# Fitting a nanobody to a Nocardioides cupin

A surface that mixes charged and greasy groups poses a double problem for a binder. Nonpolar side chains need close-fitting cover, while polar groups that lose their water need new partners. The site considered here, on a cupin domain-containing protein from Nocardioides, has this character: its strands carry arginines beside methionine, leucine and valine, and its loops offer histidines and backbone hydrogen-bonding groups.

Target sequence: MSAKEDGRVDLTRVAAELVGDLGNHASGRTARTIVHGSGLRTVVMALDTGRELADHKAPGPAVLQVLRGELELRWEGEVAVLREGELIPIPDAIHAVHAQTRCAFMLSVALPSA

Starting nanobody (VHH): EVQLVESGGGLVQPGGSLRLSCAASDYTFDDYLLGWYRQAPGKGREFVAAISFLGFPYYADSVKGRFTISRDNSKNTVYLQMNSLRAEDTAVYYCAAIREDSDEPDYWGQGTQVTVSS

Here is the predicted structure of the unmutated complex.
Amino acid sequence: MSAKEDGRVDLTRVAAELVGDLGNHASGRTARTIVHGSGLRTVVMALDTGRELADHKAPGPAVLQVLRGELELRWEGEVAVLREGELIPIPDAIHAVHAQTRCAFMLSVALPSA
Amino acid sequence: EVQLVESGGGLVQPGGSLRLSCAASDYTFDDYLLGWYRQAPGKGREFVAAISFLGFPYYADSVKGRFTISRDNSKNTVYLQMNSLRAEDTAVYYCAAIREDSDEPDYWGQGTQVTVSS
């Protein structure tokens, strides 16, 4: 880990870089893990319009924070539309993420302690 | 040396199921998707499915609803459950490790044959 001496990360810049790089990804997705902790993992993801994270369950307590654009969190017939600046605790249920625009979001996941 | 070792391929009738496994030998794959590509005779390799360290799955449209990918990080192993198999699923299936910021795999397995035939 060597981006900054004290480990700080500029999330606005990371989000812009990942969204700006989507044109180089035929998959319409890219990601950068920014915290590699044994008890907490944080990843910033970017998705092109219409792309998704398919149904899955988080491996631990988690939050999703939108850094750019707009997305839907879908679970158990529910839909939450989230825009830049909004944060939602991930439900303890199978869920999916669907990009409504080109977007970037941060996932922070608590992991089982070692 | 990084090694990806596939198993579980075989011959199956249409509508049947197979489960592929791929064990990774390298302890550094937590920033990688682990997944599967396939190559039918005379064709290029095509993406099938991949899964991130945190369990985020990605599927090719042709396999959504029929295939399920999973990952056991404690065993450094990825699995592909293939249901409702069709003749067009016949291919050599390759395990792959793809950095989270890339579309192109850095590492490949040797492949396992899946044949769907009456």

All structures here are computer models, and every effect on binding is a prediction from evaluating those models, with nothing measured. Residues are numbered sequentially along each chain, without an antibody numbering scheme.

The nanobody starts with all three binding loops engaged. CDR1 meets target H36 and R41, CDR2 lies over a largely nonpolar patch around target M45 and L53, and CDR3 reaches target H25–S27 and A31–T33. Each variant is compared with the baseline, the best design up to that point. All replacements are in the binder, and because they come in pairs, an outcome belongs to both together.

## 1. F56L and D101L

With F56L in CDR2 and D101L in CDR3, the nanobody is predicted to bind much worse. In the baseline, the F56 ring rests against target M45, L53, H56 and L107, whereas D101 only grazes target H25, T30 and A31. The variant cannot be placed reliably on the target. Leucine keeps the nonpolar character of phenylalanine but may lack the reach and flat face to cover this patch.

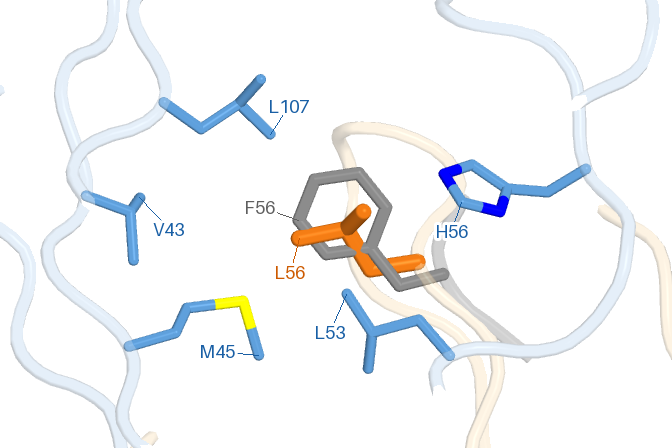
F56L near target M45, L53, H56 and L107, with the old side chain in gray, the new one in orange and target residues in blue. Only one of the repeated predictions is pictured each time, with dashes for its possible hydrogen bonds; only those that persist from model to model count as bonds in the text.

## 2. F56S and D103P

Pairing F56S in CDR2 with D103P in CDR3 is expected to reduce affinity sharply. Binder D103 lies against target H25 and hydrogen-bonds to H25, S27 and the backbone of A26 and S27. Proline has no side-chain acceptor to do this, and serine is too small to replace the ring at 56. Either loss could explain why no dependable binding arrangement emerges.

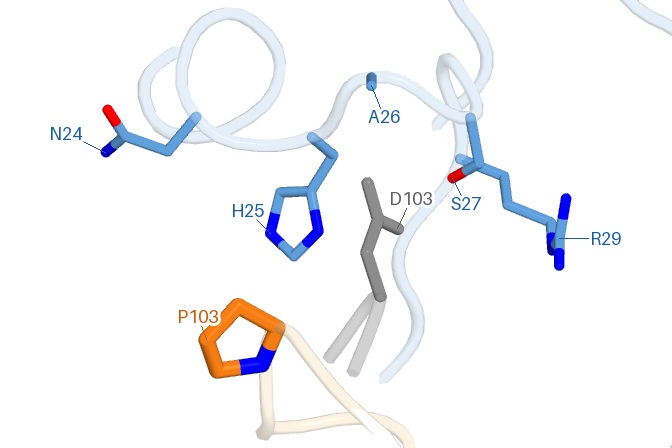
D103P near target H25, A26 and S27, with the variant laid onto the earlier design's pose.

## 3. Y58L and D103R

The variant carrying Y58L in CDR2 and D103R is expected to be a much weaker binder. Its position on the target is uncertain. Leucine removes the ring that lay against target R29 and L53. Arginine puts a long, positive hydrogen-bond donor where a short acceptor served the target's H25–S27 loop, probably a poor match for backbone NH groups.

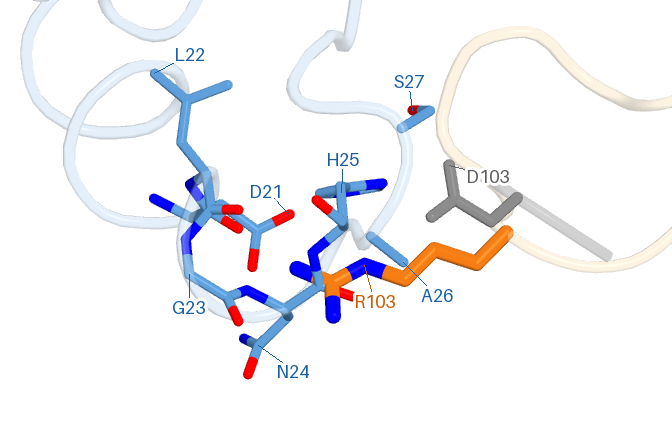
D103R near target H25, A26 and S27, with the variant superimposed on the earlier design's pose.

## 4. L33V and S102Y

L33V in CDR1 and S102Y in CDR3 give a variant predicted to bind far worse. Binder L33 only brushes target R29, and S102 is similarly marginal at target H25, yet the variant finds no reliable orientation. These slight contacts do not explain the result, although a branched valine or bulky tyrosine might disturb the binder's own loops.

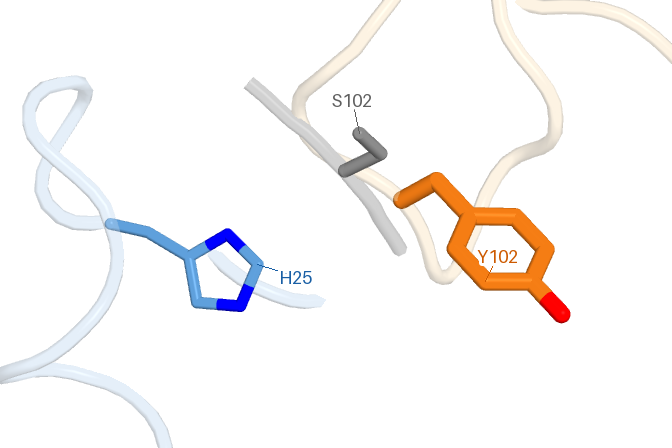
S102Y beside target H25.

## 5. F53T and G55L

Two CDR2 replacements, F53T and G55L, are expected to leave affinity about the same. The F53 ring lay against target R41, and threonine forms a hydrogen bond to that arginine instead. L55 skims target H56, K57 and P59, where glycine skimmed only H56. Binder D31 also loses its salt bridge to target R41. Gains and losses may cancel, and the starting design remains the baseline.

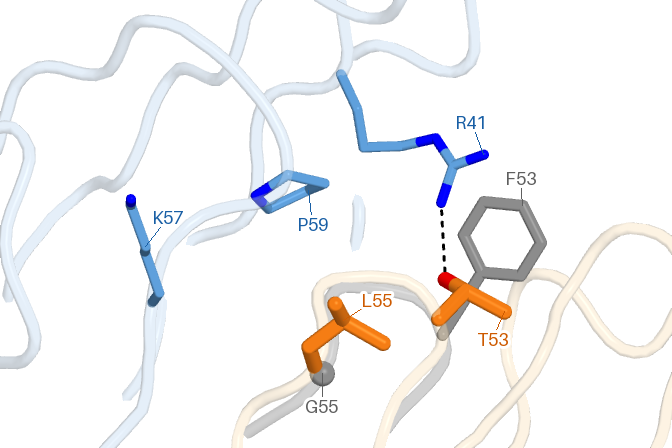
F53T and G55L with target R41, K57 and P59.

## 6. L54R and Y58Q

Introducing L54R and Y58Q into CDR2 is expected to reduce affinity greatly. Binder L54 nestles against target R41 and V109, so an arginine here would bring positive charge close to another arginine and a nonpolar valine. Glutamine meanwhile removes the aromatic surface at 58. Both are plausible penalties, though the modelled complex is too uncertain to show new contacts.

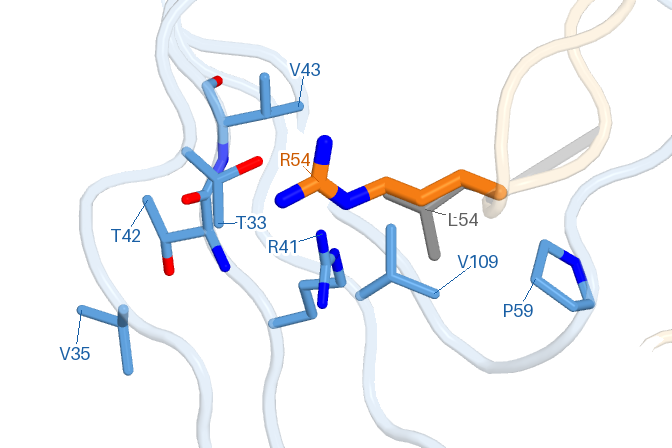
L54R near target R41, V43 and V109, with the variant laid onto the earlier design's pose.

## 7. D31G and D103V

With D31G in CDR1 and D103V in CDR3, the design is predicted to bind much worse. Glycine gives up the side chain that hydrogen-bonded to target H36 and formed a salt bridge with target R41. Valine cannot accept the hydrogen bonds from the target's H25–S27 loop. Polar attachments are thus removed from separate loops at once, and no trustworthy placement remains.

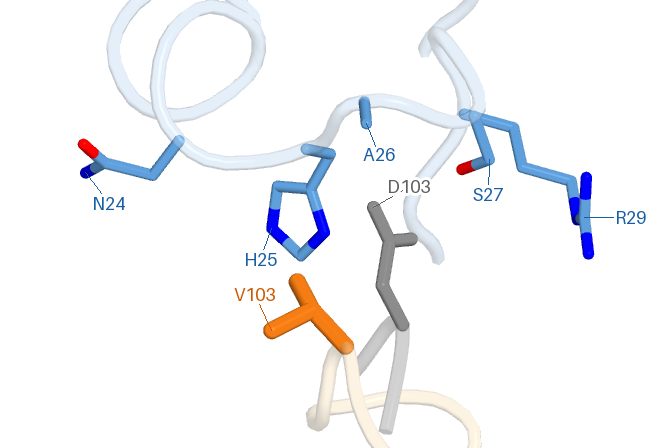
D103V near target H25, A26 and S27, with the variant overlaid on the earlier design's pose.

## 8. Y58H and E100Y

Y58H in CDR2 together with E100Y in CDR3 is expected to make a far weaker binder. Binder E100 runs along target A31, R32 and T33, pairing backbone to backbone with A31 and hydrogen-bonding to the side chain and backbone of T33. A rigid tyrosine may not fit this arrangement, while histidine offers target R29 and L53 a smaller, more polar ring. The binding geometry is unresolved.

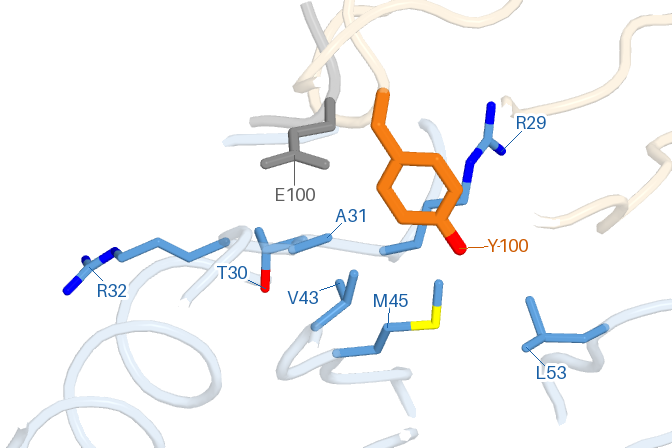
E100Y among target R29, T30, A31 and R32.

## 9. S102D and D103F

The neighboring CDR3 replacements S102D and D103F are predicted to make the nanobody bind much worse. They move the carboxylate to a position that only grazed target H25 and put a nonpolar ring in its old place. No convincing complex results. Keeping a negative charge nearby is apparently not enough, perhaps because hydrogen bonds need precise distances and angles.

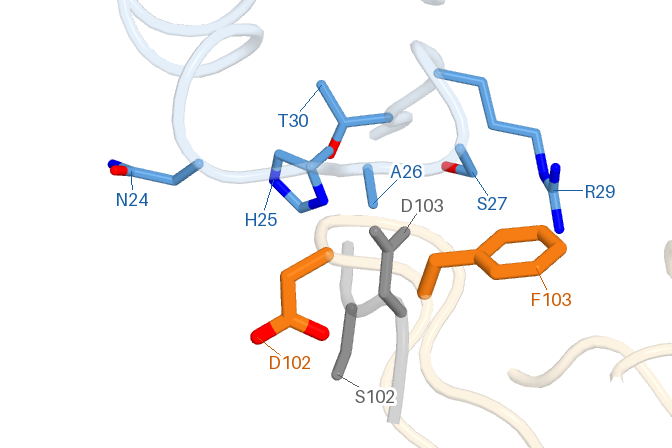
S102D and D103F near target H25, A26 and S27, with the variant laid onto the earlier design's pose.

## 10. Y58S and D103A

Shrinking two side chains, through Y58S and D103A, is expected to reduce affinity greatly. S58 hydrogen-bonds to target R29 but no longer covers target L53. A103 merely brushes target N24 and H25, without the aspartate's hydrogen bonds. New backbone hydrogen bonds, from binder P57 to target R29 and binder E100 to target T30, seem unable to repay these losses.

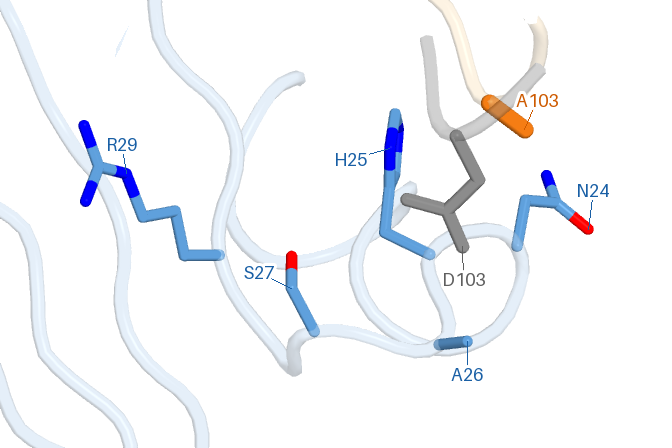
D103A beside target N24, H25, A26 and S27.

## 11. D31Y and P57I

The variant with D31Y in CDR1 and P57I in CDR2 is predicted to bind better. I57 keeps proline's contact with target A54 and H56 and adds a backbone-to-backbone hydrogen bond with A54. This makes chemical sense, since isoleucine has the backbone NH that proline lacks.

Y31 trades the aspartate's polar contacts for packing against target T33 and H36. Binder D30 now touches and hydrogen-bonds to target H36, while losing its backbone hydrogen bond to target R41. Both replacements enter the new baseline.

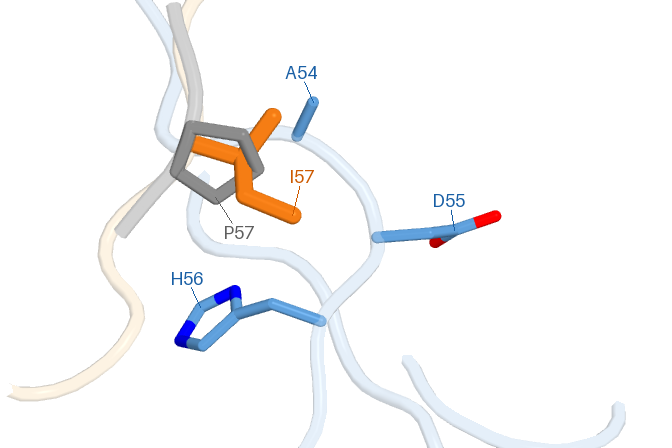
P57I alongside target A54, D55 and H56.

## 12. F53P and I57N

Making F53P and I57N in CDR2 is expected to give a weaker binder. P53 has no consistent target contact to replace the ring's contact with R41. N57 only skims target A54, D55 and H56, and the backbone bond to A54 disappears. Binder Y31 gains a hydrogen bond to target H36 but leaves T33. Asparagine also has a backbone NH, so that group alone does not secure the bond; isoleucine's packing may help position it.

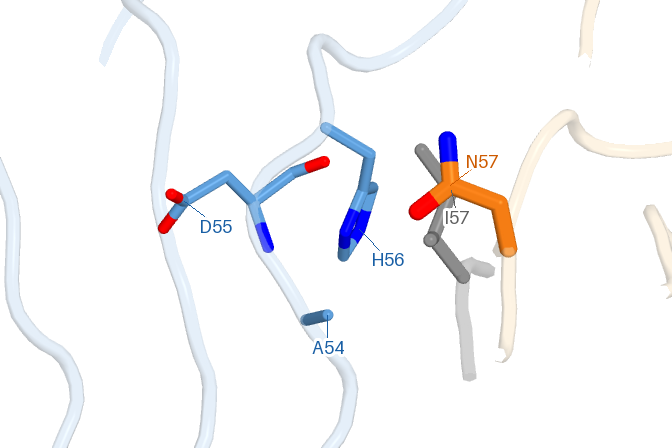
I57N alongside target A54, D55 and H56.

## 13. Y31D and F56Y

Y31D in CDR1 and F56Y in CDR2 are expected to enhance affinity. Y56 keeps a ring against target M45, L53 and L107, though its contact with H56 drops out of this model. The restored D31 only grazes target H36, while binder D30 recovers its backbone bond to target R41 and packs less against H36. The new hydroxyl has no evident partner, so the contacts do not clearly explain the gain. This becomes the baseline, differing from the start by F56Y and P57I.

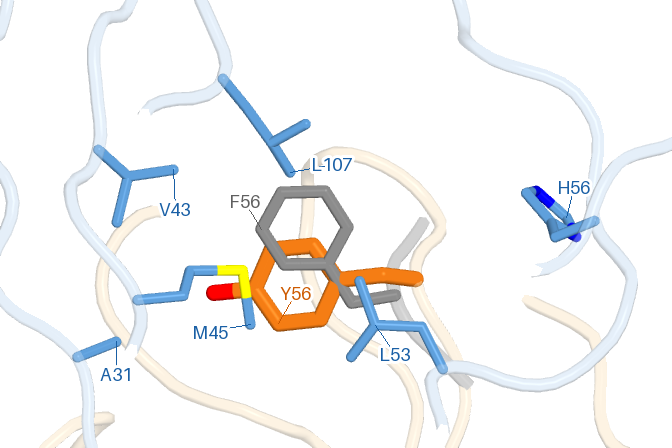
F56Y among target M45, L53, H56 and L107.

## 14. L33D and I57P

Combining L33D in CDR1 with I57P in CDR2 yields a design predicted to bind far worse. Proline still touches target A54 and H56 but forfeits the backbone bond to A54. Binder F58's precursor role is still played by Y58, which leaves target L53, and binder D103 loses its bonds to target S27.

There are gains too: D33 forms a salt bridge with target R29, the L54 backbone bonds to target H56, and Y56 touches and hydrogen-bonds to target H95. The interface appears to shift, giving up more than it acquires.

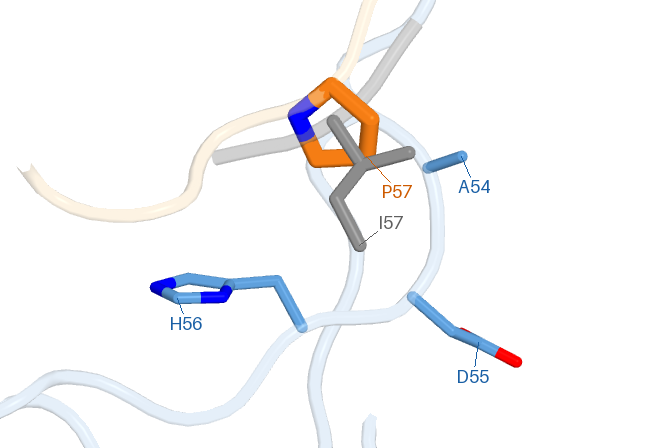
I57P next to target A54, D55 and H56.

## 15. G55N and Y58F

With G55N and Y58F in CDR2, the nanobody is expected to be a stronger binder. Glycine only brushed target H56, whereas N55 hydrogen-bonds to the backbone of target K57. F58 keeps the ring against target R29 and L53 and also reaches M45, perhaps settling closer to the nonpolar patch without the hydroxyl. Either replacement could contribute, and both are carried into the baseline.

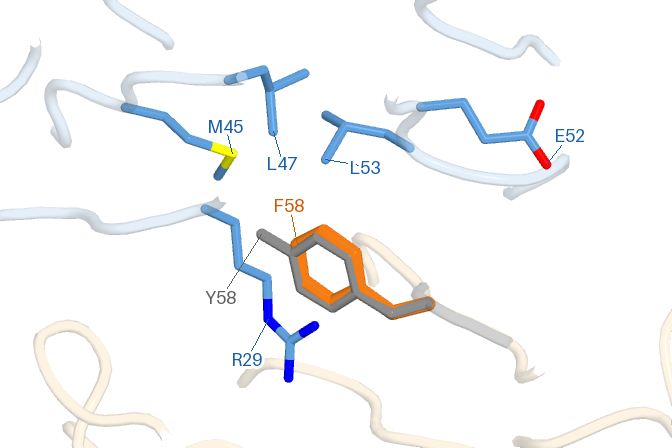
Y58F among target R29, M45, L47 and L53.

## 16. L54W and E100I

L54W in CDR2 and E100I in CDR3 are expected to reduce affinity severely. Tryptophan may be too large for leucine's place against target R41 and V109, and isoleucine lacks the polar side chain with which glutamate can engage target T33. The variant has no reliable placement, so neither explanation can be checked.

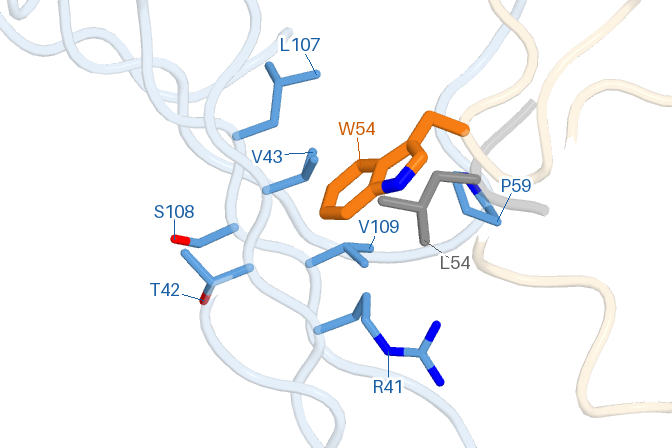
L54W near target R41, V43, P59 and V109.

## 17. Y56G and D103L

The variant bearing Y56G and D103L is predicted to bind much worse. It also adopts a different orientation. G56 makes no steady contact, where tyrosine in the current baseline covers target M45, L53, H56 and L107. L103 abandons the target's H25–S27 loop for A58, P59, L107 and V109. This nonpolar setting suits leucine, but probably reflects loss of the anchors that held the original orientation.

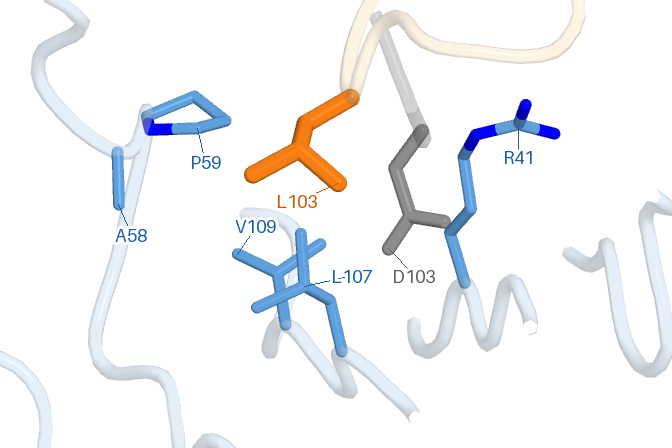
D103L near target A58, P59, L107 and V109, with the old binder laid onto the new pose.

## 18. F53W and D103N

F53W in CDR2 with D103N in CDR3 is expected to make a weaker binder. In the baseline, F53 lies against target R41 and L111, but the larger tryptophan only grazes R41. N103 stays against target H25 yet loses the hydrogen bonds to A26 and S27. Asparagine nearly matches aspartate in shape, which suggests that the charged carboxylate matters here.

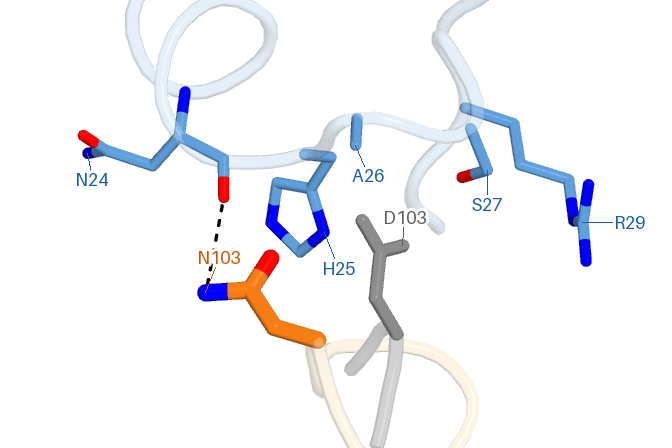
D103N beside target H25, A26 and S27.

## 19. L33A and Y56F

With L33A in CDR1 and Y56F in CDR2, the design is predicted to bind worse. A33 loses leucine's slight contact with target R29. F56 still covers target M45, L53 and L107 but exchanges H56 for V43, and binder D30 loses its backbone bond to target R41. The result agrees with variant 13 in suggesting a preference for tyrosine, although neither variant changes position 56 alone.

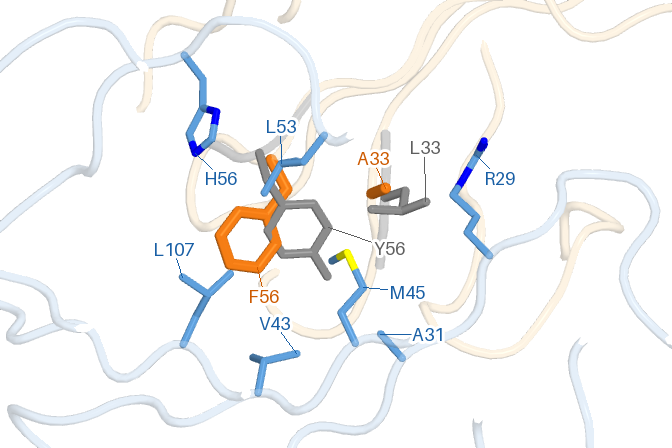
Y56F and L33A with target R29, V43, M45, L53 and L107.

## The resulting design

Variant 15 is the best overall. It is predicted to bind far better than the starting nanobody, and its interface is modelled with confidence. Its net replacements, G55N, F56Y, P57I and Y58F, all lie in CDR2.

Final sequence: EVQLVESGGGLVQPGGSLRLSCAASDYTFDDYLLGWYRQAPGKGREFVAAISFLNYIFYADSVKGRFTISRDNSKNTVYLQMNSLRAEDTAVYYCAAIREDSDEPDYWGQGTQVTVSS

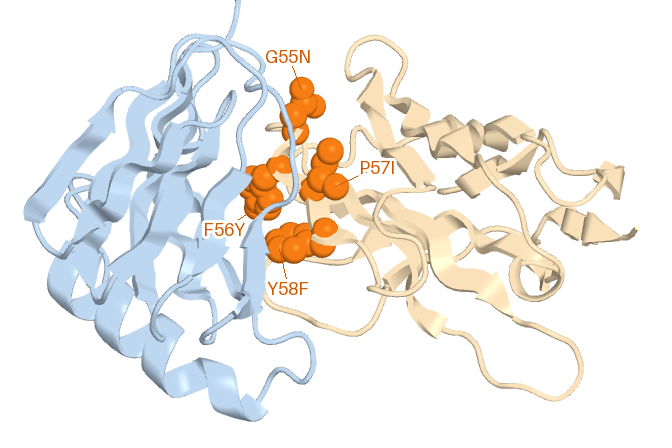
The whole final complex, with the target in pale blue, the binder in pale orange and side chains that differ from the start as orange spheres.

## What this target wants from a binder

The predictions favor a well-fitted CDR2 flanked by acidic anchors, though each preference is inferred from paired replacements. Binder positions 56 and 58 call for aromatic rings, best as tyrosine and phenylalanine, over the patch around target M45 and L53. Position 57 suits a nonpolar residue with a free backbone NH for target A54, and asparagine at 55 can reach the backbone of target K57. Leucine at 54 fits against target R41 and V109. Phenylalanine at 53 covers target R41 and L111, although threonine is tolerated alongside G55L.

Around this core, the models favor keeping D103 for the target's H25–S27 loop and E100 for A31–T33. The salt bridges from binder D30 to target R41 and from framework K64 to target E52 also persist, as does the contact of binder Y59 with target A54, but these positions are untested. Position 31 accepts aspartate or tyrosine.

The predictions argue against removing the rings at 56 and 58, returning proline to 57, putting tryptophan at 53 or 54, bringing arginine to 54, or replacing the carboxylates at 100 and 103. Even lightly engaged L33 is best kept, since every variant that changes it is predicted to bind worse. A new hydrogen bond or salt bridge is most promising when the existing packing and anchors stay in place.